Sequence variants of a minibinder directed at BamE

The target is outer membrane protein assembly factor BamE from a Burkholderiaceae bacterium.

Target sequence: MAFALVACDGRGRAYEDLRLMRLTEGESTDQDVRKLFGAPSAVRDINGGKGLVYPLGPEGPYTLLIKIDATGKYQGRENLLTRSNFERVTRGMKEVDVLVMLGRPGHAQKFPLKQQSSWEWRFVDGGTERVFVVTFDERGTVVNAAVEDDPRQSGGR

Starting binder sequence: QSREEQEEYFEEKFEKFKEQFEERKEENSKFNEGGSSSSSEYESKYEAFFTLFDIYWEDYENDMQQ

Backbone model:
């Protein structure tokens, strides 16, 4: 096993998930990915192929997009929890559209008195973990999206 | 919240899930009319709906623990 991919075996390097070491670009298949990672939280079309979306751990701060080309072969991966992707979440989008963009949130809660709900994703922003929060109305339509400070990081040291 | 109110909340969220699922299904059939998509490819495009259902189910379970 290559030590560079196992730099933190205490679960500290979620973006460099050890299962990725078992995938080979151009050889591994859609089925191979699903055997290693399970059912994706969402699937999207990408240039004739597809992207399989996998949150890494229940608390993030990474969500993998695993890219499969038109012939069904693994072509690489990237992290979806980025400011550029968060900026694409706009009012009027539906819950399912947000899941396709970002994968399963790490936390979901409801506000019955406001008839609203929110989903949260922790992510790394310049070395600091922050939270992206999307708020939905009672119909499941985005009414607000914003990056907020992570309360767990803002506790005094 | 009473048990009856929690069941109504879950049912409302489930109905909204079904509406979004049907809308997504109609859009896909229109844009994929030239392709005879396999049933496995069709099911892959709906993985987000299963995830959404799981989120609604967790909300329901958390409410019942209260």
């Amino acid at each position: 096993m290559a030590f560079a991919l196992v730099a933190c075996d205490g679960r500290g390097r979620a973006y460099e998930d050890l299962r990725l070491m078992r995938l080979t670009e151009g050889e591994s298949t859609d089925q191979d990915v699903r055997k290693l990672f399970g059912a994706p939280s969402a699937v999207r079309d990408i240039n004739g192929g597809k992207g399989l979306v996998y949150p890494l751990g229940p608390e993030g701060p990474y969500t993998l997009l695993i890219k499969i080309d038109a012939t069904g072969k693994y072509q690489g991966r990237e992290n979806l929890l980025t400011r550029s992707n968060f900026e694409r979440v706009t009012r009027g989008m539906k819950e399912v559209d947000v899941l396709v963009m970002l994968g399963r949130p790490g936390h979901a809660q409801k506000f019955p008195l406001k008839q609203q709900s929110s989903w949260e994703w922790r992510f790394v922003d310049g070395g600091t973990e922050r939270v992206f929060v999307v708020t939905f109305d009672e119909r499941g339509t985005v009414v607000n999206a914003a990056v907020e400070d992570d309360p767990r990081q803002s506790g005094g040291r | 919240q009473s048990r009856e109110e929690q069941e109504e909340y879950f049912e409302e969220k489930f109905e909204k899930f079904k509406e979004q699922f049907e809308e997504r299904k109609e859009e896909n059939s229109k844009f994929n009319e030239g392709g005879s998509s396999s049933s496995s490819e069709y099911e892959s495009k709906y993985e987000a709906f299963f995830t959404l259902f799981d989120i609604y189910w967790e909300d329901y379970e958390n409410d019942m623990q209260q």

All structures and binding outcomes described here are computed predictions, and none has been measured.

Variant 1 changes binder serine 2 to threonine, lysine 16 to arginine and aspartate 59 to glutamine. Its predicted affinity is higher than that of the starting design, which cannot be placed reliably on the target. Gln59 rests against target Ala108 and Lys110, Arg16 lies near the like-charged target Arg139, and Thr2 makes no lasting contact. Their contributions cannot be separated. This variant becomes the working design.

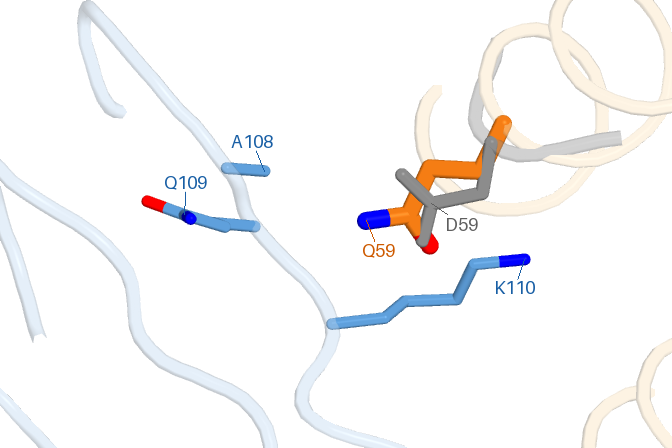
Aspartate 59 to glutamine, with the old side chain in gray, the new one in orange, and target Ala108, Gln109 and Lys110 in blue. Only one of the repeated predictions is pictured each time, with dashes for its possible hydrogen bonds; the text goes by what most predictions agree on, which may be fewer bonds.

Variant 2 changes serine 36 to glutamate, glutamate 43 to tryptophan and phenylalanine 49 to tyrosine. In the model, the binder is about as sticky toward the target as before. Position 43 loses its salt bridge to target Arg34, but binder Glu47 takes it over, which may compensate. Tyr49 meets target Val96 as phenylalanine did, and loop position 36 stays unengaged. The working design is unchanged.

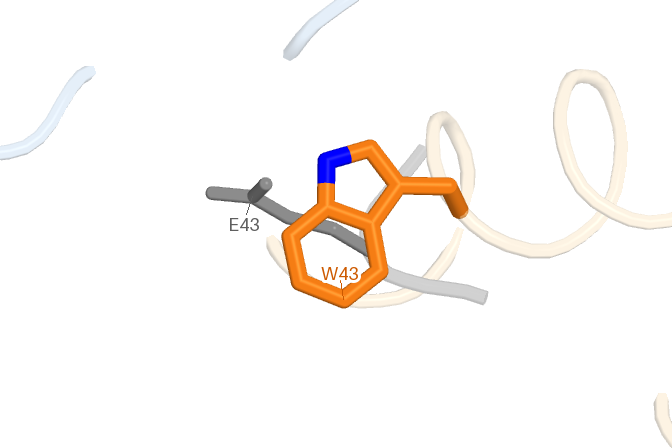
Glutamate 43 to tryptophan, with the old binder superimposed on the new pose and no target residue near enough to draw.

Variant 3 changes arginine 24 to tyrosine, glutamate 43 to lysine and alanine 48 to valine. The prediction is that binding strengthens. In helix 2, Val48 fits against target Ala42, Val96, Leu99 and Val100, which alanine only grazed, and binder Ile55 gains contact with target Arg104. Lys43 faces target Arg34 with a like charge, while binder Glu47 leaves target Ala42 and assumes the salt bridge. Position 24 remains outside the interface. Added nonpolar packing may explain the gain, and all three mutations are kept.

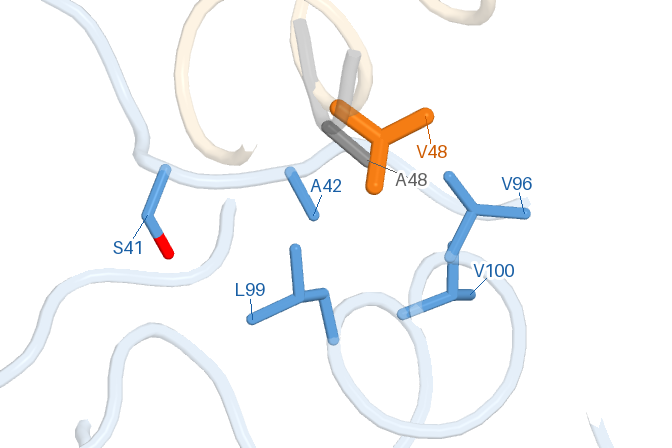
Alanine 48 to valine, with target Ser41, Ala42, Val96, Leu99 and Val100.

Variant 4 changes tyrosine 9 to aspartate, serine 40 to asparagine and valine 48 back to alanine. It shows much better predicted binding. In helix 1, Asp9 forms a salt bridge with target Lys110, where tyrosine only packed. Asn40 has no stable partner and Ala48 makes only light contact, but binder Lys45 now pairs with target Asp97 and binder Leu52 reaches target Val96. These gains appear to outweigh several lost contacts, including the bridge to target Arg34, and the approach of binder Lys13 to target Lys110. The variant becomes the working design.

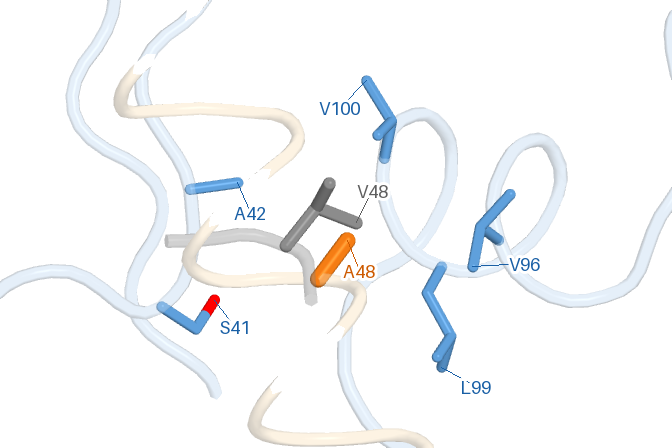
Valine 48 to alanine, with target Ser41, Ala42, Val96, Leu99 and Val100.

Variant 5 changes tyrosine 24 to phenylalanine, glutamate 47 to asparagine and glutamine 65 to asparagine. These mutations are expected to strengthen the complex. Their own contacts explain little, since Asn47 only brushes target Ser41 and the others are unengaged. The effect may be indirect: binder Lys45 gains packing against target Val96 as binder Leu52 loses it, and binder Lys13 no longer crowds the like charge of target Lys110. All three are carried forward.

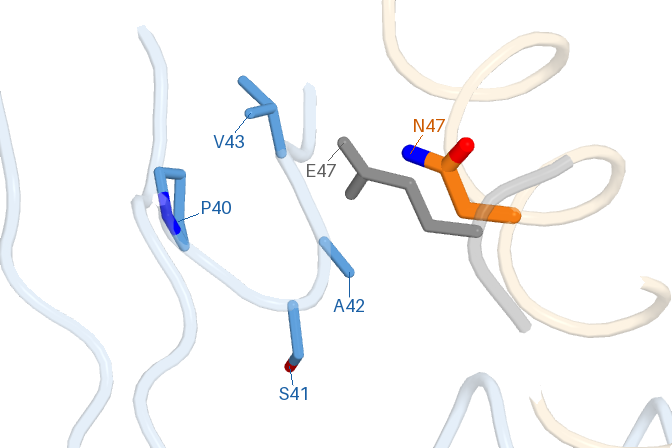
Glutamate 47 to asparagine, with target Pro40, Ser41, Ala42 and Val43.

Variant 6 changes arginine 16 to histidine, leucine 52 to asparagine and glutamine 59 to aspartate. Predicted affinity is far lower, and no reliable binding mode emerges. In the working design, Arg16 forms a salt bridge with target Glu95 and hydrogen bonds to the backbone of target Glu138 and Arg139. Leu52 lies against target Glu95, Leu99 and Trp119, and Gln59 against target Lys110. Histidine lacks arginine's reach and dependable charge, and asparagine probably suits the largely nonpolar patch poorly. The variant is discarded.

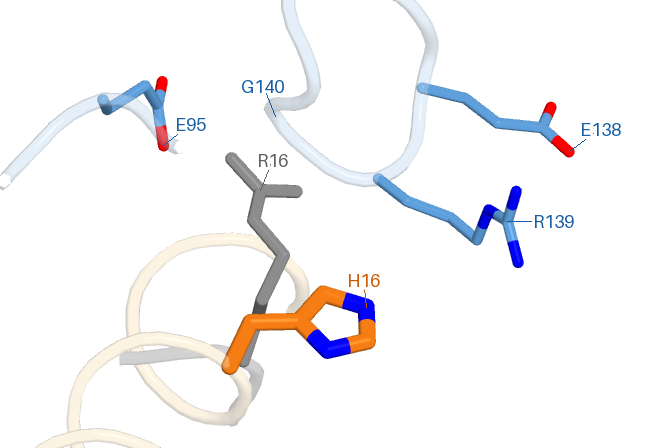
Arginine 16 to histidine, overlaid on the earlier pose, with target Glu95, Glu138, Arg139 and Gly140.

Variant 7 changes aspartate 9 to threonine, lysine 45 to arginine and phenylalanine 49 to isoleucine. These render the modelled binder much less sticky. Thr9 gives up the salt bridge to target Lys110. Arg45 still pairs with target Asp97 but loses lysine's packing against target Val96 and Val100, and Ile49 scarcely reaches the valine that phenylalanine covered. Both charge pairing and nonpolar coverage seem to suffer, and the working design stands.

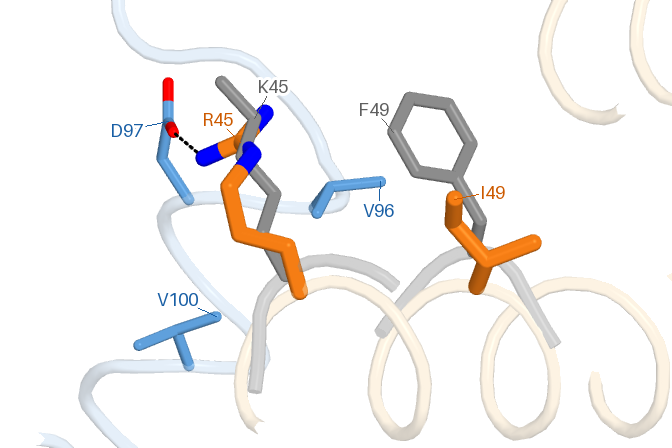
Lysine 45 to arginine and phenylalanine 49 to isoleucine, with target Val96, Asp97 and Val100.

Variant 8 changes arginine 16 to glutamate, asparagine 47 to aspartate and tyrosine 56 to lysine. The prediction is that binding weakens greatly. Glu16 keeps none of arginine's contacts, plausibly because target Glu95 repels it. Lys56 replaces tyrosine's hydrogen bond and packing at that glutamate with a salt bridge, which apparently cannot compensate. Asp47 only skims target Val43. None of the mutations is kept.

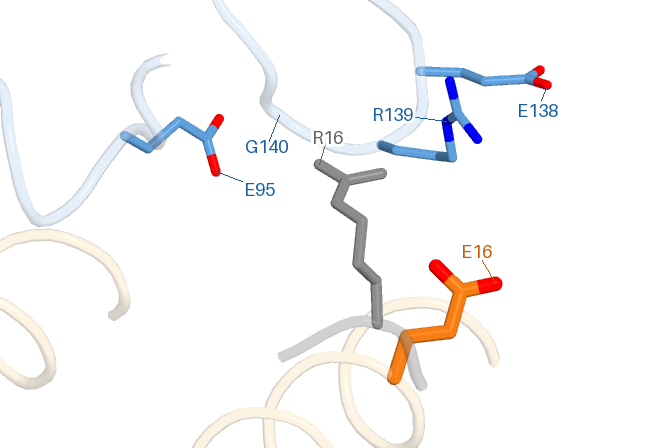
Arginine 16 to glutamate, with target Glu95, Glu138, Arg139 and Gly140.

Variant 9 changes glutamine 20 to tyrosine, glutamate 41 to serine and leucine 52 to isoleucine. It shows much poorer predicted binding. Tyr20 hydrogen bonds to the backbone of target Arg139, while binder Arg16 loses both its bond there and its bridge to target Glu95. Ile52 exchanges target Trp119 for Val96. These shifts may cost more than Ser41 saves by removing a negative charge near target Asp45. The variant is set aside.

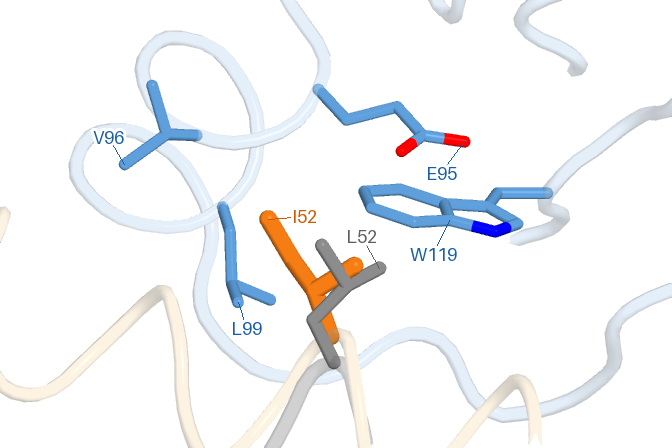
Leucine 52 to isoleucine, with target Glu95, Val96, Leu99 and Trp119.

Variant 10 changes glutamate 41 to asparagine, serine 44 to leucine and isoleucine 55 to tyrosine. It is expected to weaken the complex markedly. Leu44 reaches target Arg44 and Val100 but cannot make serine's hydrogen bond to the backbone of target Val43. Tyr55 trades target Leu99 for Ala108, and Asn41 is unengaged. Binder Gln1, Asn40 and Lys45 also lose packing, suggesting that the added bulk disturbs the fit. The working design is retained.

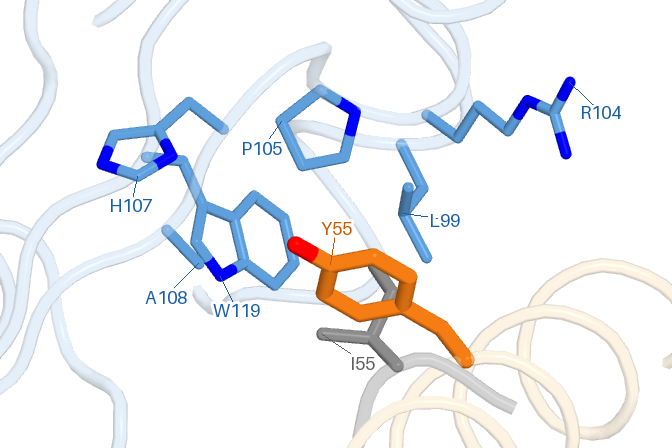
Isoleucine 55 to tyrosine, with target Leu99, Arg104, Pro105, His107, Ala108 and Trp119.

Variant 11 changes serine 39 to glycine, glutamate 58 to threonine and aspartate 63 to glutamate. Predicted affinity is similar to that of the working design. Thr58 loses the salt bridge to target Arg104, but binder Asp54 supplies one, probably offsetting the loss. Glu63 preserves the pairing with target Lys110, and loop position 39 stays free. The mutations are not adopted.

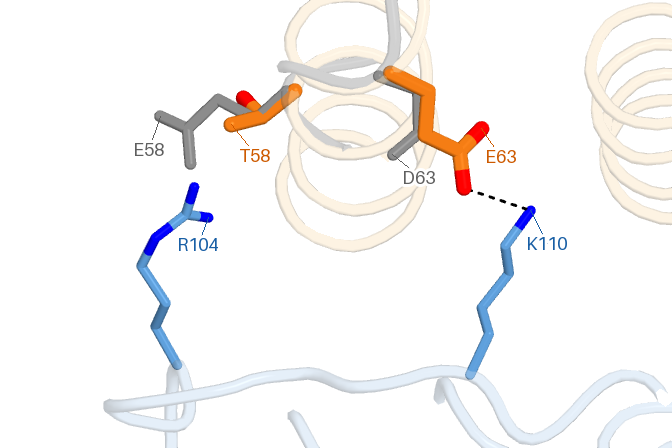
Aspartate 63 to glutamate and glutamate 58 to threonine, with target Arg104 and Lys110.

Variant 12 changes lysine 45 to tyrosine, leucine 52 to asparagine and isoleucine 55 to methionine. The binder is computed to be far less sticky, and its placement becomes uncertain. Tyrosine cannot reproduce the salt bridge to target Asp97. Leu52 and Ile55 both covered target Leu99 and Trp119, a surface that a polar amide and a flexible methionine may fit less well. The variant is dropped.

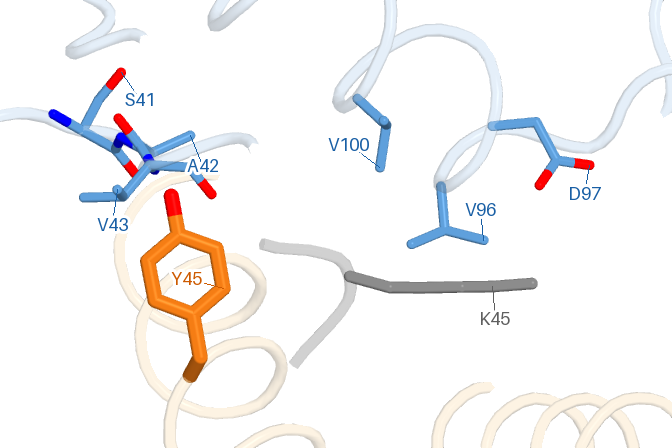
Lysine 45 to tyrosine, overlaid on the earlier pose, with target Ser41, Ala42, Val43, Val96, Asp97 and Val100.

Variant 13 changes glutamine 1 to methionine, asparagine 40 to lysine and glutamine 59 to phenylalanine. The prediction is that binding weakens substantially. Met1 loses contact with target Pro112. Lys40 gives up asparagine's packing against target Val43 and hydrogen bond to target Asp45, without forming a salt bridge. Phe59 shifts from target Lys110 to Ala108 and Gln109. Any of these could contribute, and none is kept.

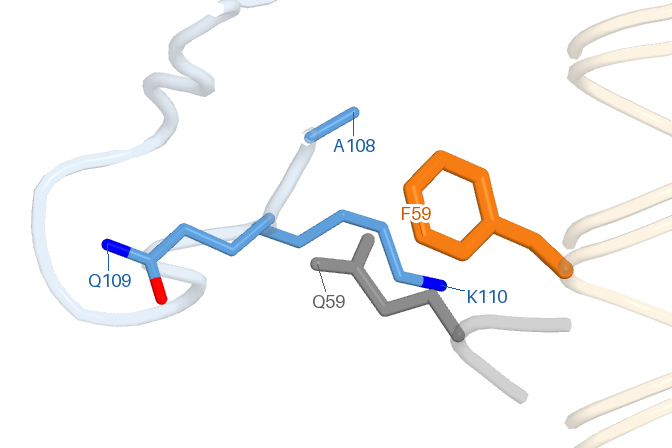
Glutamine 59 to phenylalanine, with target Ala108, Gln109 and Lys110.

Variant 14 changes glutamate 41 to arginine, lysine 45 to proline and leucine 52 to glutamate. It shows far poorer predicted binding, with no dependable docked structure. Arg41 could in principle complement target Asp45. However, proline removes the charge that paired with target Asp97 and probably distorts helix 2, while Glu52 would put a charge against target Leu99 and Trp119, beside the acidic target Glu95. The working design stands.

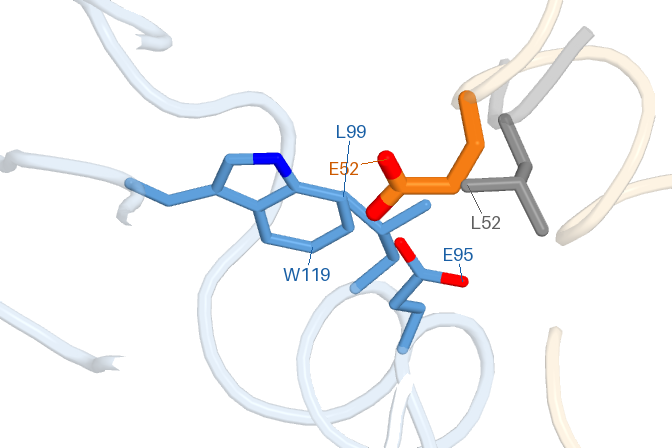
Leucine 52 to glutamate, overlaid on the earlier pose, with target Glu95, Leu99 and Trp119.

Variant 15 changes glutamine 1 to glutamate, phenylalanine 49 to arginine and leucine 52 to methionine. It is expected to weaken the complex severely, and its orientation on the target is unresolved. Charged side chains replace those that rested on target Pro112 and Val96, and methionine, although nonpolar, may not reproduce leucine's fit against target Leu99 and Trp119. The variant is discarded.

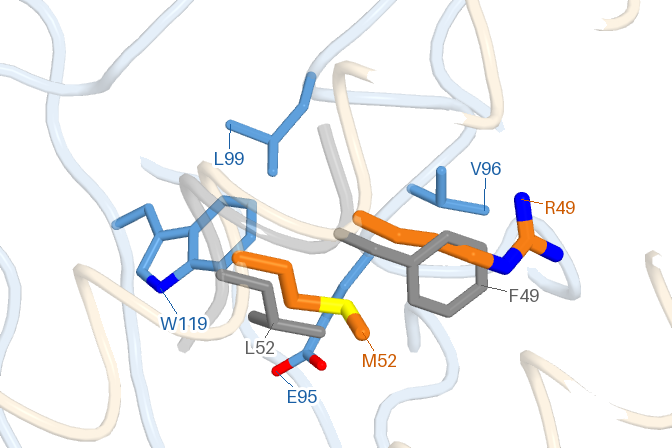
Leucine 52 to methionine and phenylalanine 49 to arginine, with target Glu95, Val96, Leu99 and Trp119.

Variant 16 changes serine 44 to aspartate, isoleucine 55 to glutamate and glutamate 58 to aspartate. Predicted affinity is much lower, with no well-defined complex. A likely cause is the charge introduced where Ile55 met target Leu99, Pro105 and Trp119. Asp44 may also forfeit the hydrogen bond to the backbone of target Val43, whereas Asp58 retains a charge suited to target Arg104. Nothing is carried forward.

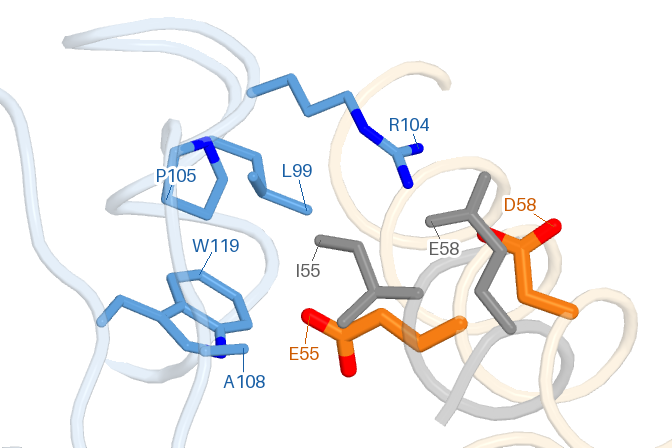
Isoleucine 55 to glutamate and glutamate 58 to aspartate, overlaid on the earlier pose, with target Leu99, Arg104, Pro105, Ala108 and Trp119.

Variant 17 changes aspartate 9 to serine, serine 39 to aspartate and glutamate 58 to aspartate. In the model, these make the binder less sticky. Asp58 keeps the salt bridge to target Arg104 and position 39 remains unengaged, but Ser9 loses the bridge to target Lys110. That loss, shared with variant 7, is the most plausible cause. The working design is unchanged.

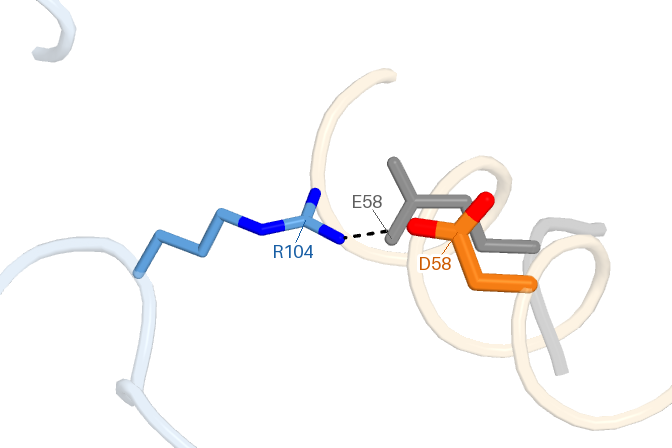
Glutamate 58 to aspartate, with target Arg104.

Variant 18 changes lysine 13 to tyrosine, arginine 16 to isoleucine and tyrosine 56 to asparagine. The prediction is that binding weakens sharply, and the binder cannot be positioned with confidence. Isoleucine can provide neither arginine's salt bridge to target Glu95 nor its hydrogen bonds to the target backbone, and Asn56 may be too short to reach that glutamate. Lys13 only grazed target Lys110, so its replacement probably matters less. The variant is set aside.

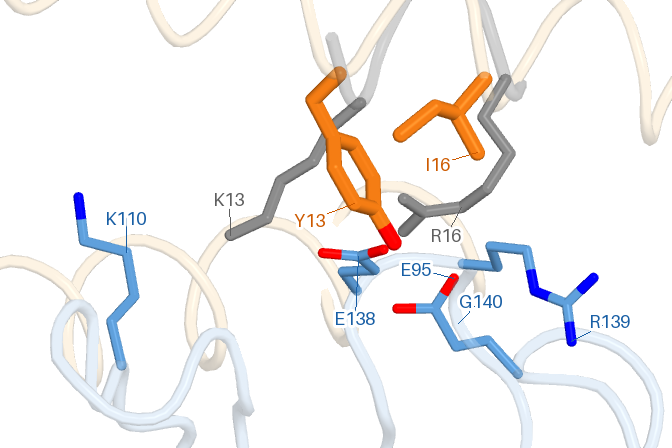
Arginine 16 to isoleucine and lysine 13 to tyrosine, overlaid on the earlier pose, with target Glu95, Lys110, Glu138, Arg139 and Gly140.

Variant 19 changes glutamate 41 to tyrosine, isoleucine 55 to asparagine and aspartate 63 to glutamate. It shows much poorer predicted binding. Asn55 makes only glancing contact with target Leu99, Pro105 and Trp119, and binder Gln1 and Thr51 lose packing against target Pro112 and Arg104, respectively. Tyr41 is unengaged, and Glu63, tolerated in variant 11, still pairs with target Lys110. Lost packing at position 55 is therefore the likeliest explanation. The mutations are not kept.

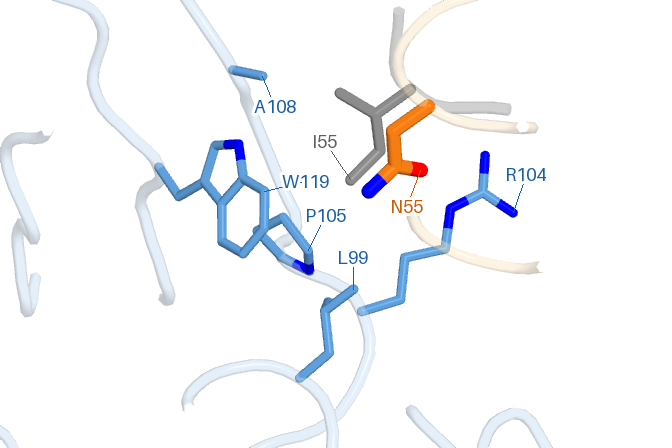
Isoleucine 55 to asparagine, with target Leu99, Arg104, Pro105, Ala108 and Trp119.

The best design overall is variant 5, which has a confidently modelled interface and far better predicted binding than the starting design. It differs from the start in carrying Thr2, Asp9, Arg16, Phe24, Asn40, Lys43, Asn47, Gln59 and Asn65.

Final binder sequence: QTREEQEEDFEEKFERFKEQFEEFKEENSKFNEGGSSSSNEYKSKYNAFFTLFDIYWEQYENDMNQ

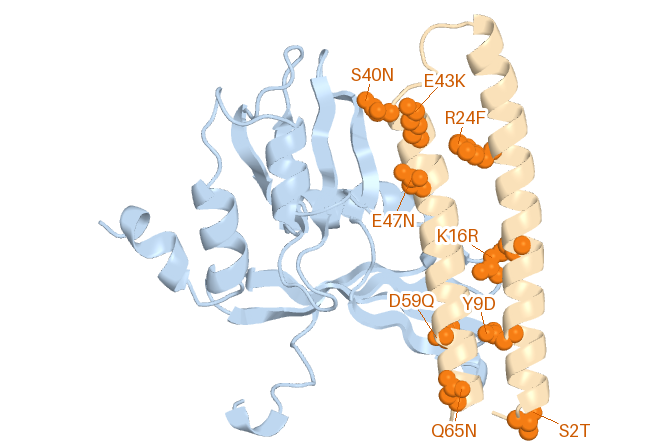
The final complex, with the target in pale blue, the binder in pale orange and side chains that differ from the start as orange spheres.

The predictions favor a binder whose second helix covers the nonpolar surface formed by target Val96, Leu99, Val100, Pro105 and Trp119. Leucine at binder position 52 and isoleucine at 55 form the center, supported by Phe49, Thr51 and Lys45, which combines packing with a salt bridge to target Asp97. Around this center they favor arginine at 16 for target Glu95 and the backbone of target Glu138 and Arg139, acidic residues at 9 and 63 with Gln59 for target Lys110, and an acidic partner at 58 or 54 for target Arg104. Small polar side chains at 40 and 44 hydrogen bond to the target strand at Asp45 and Val43, and binder Tyr56 engages target Glu95.

The predictions disfavor polar or charged residues at binder positions 52 and 55, where even other nonpolar shapes appear only in variants computed to bind much more weakly. They also argue against removing Arg16 or Asp9, replacing Lys45, or adding bulk or charge at 44. Because every variant combines several mutations, these preferences are inferred from recurring patterns and are not isolated effects.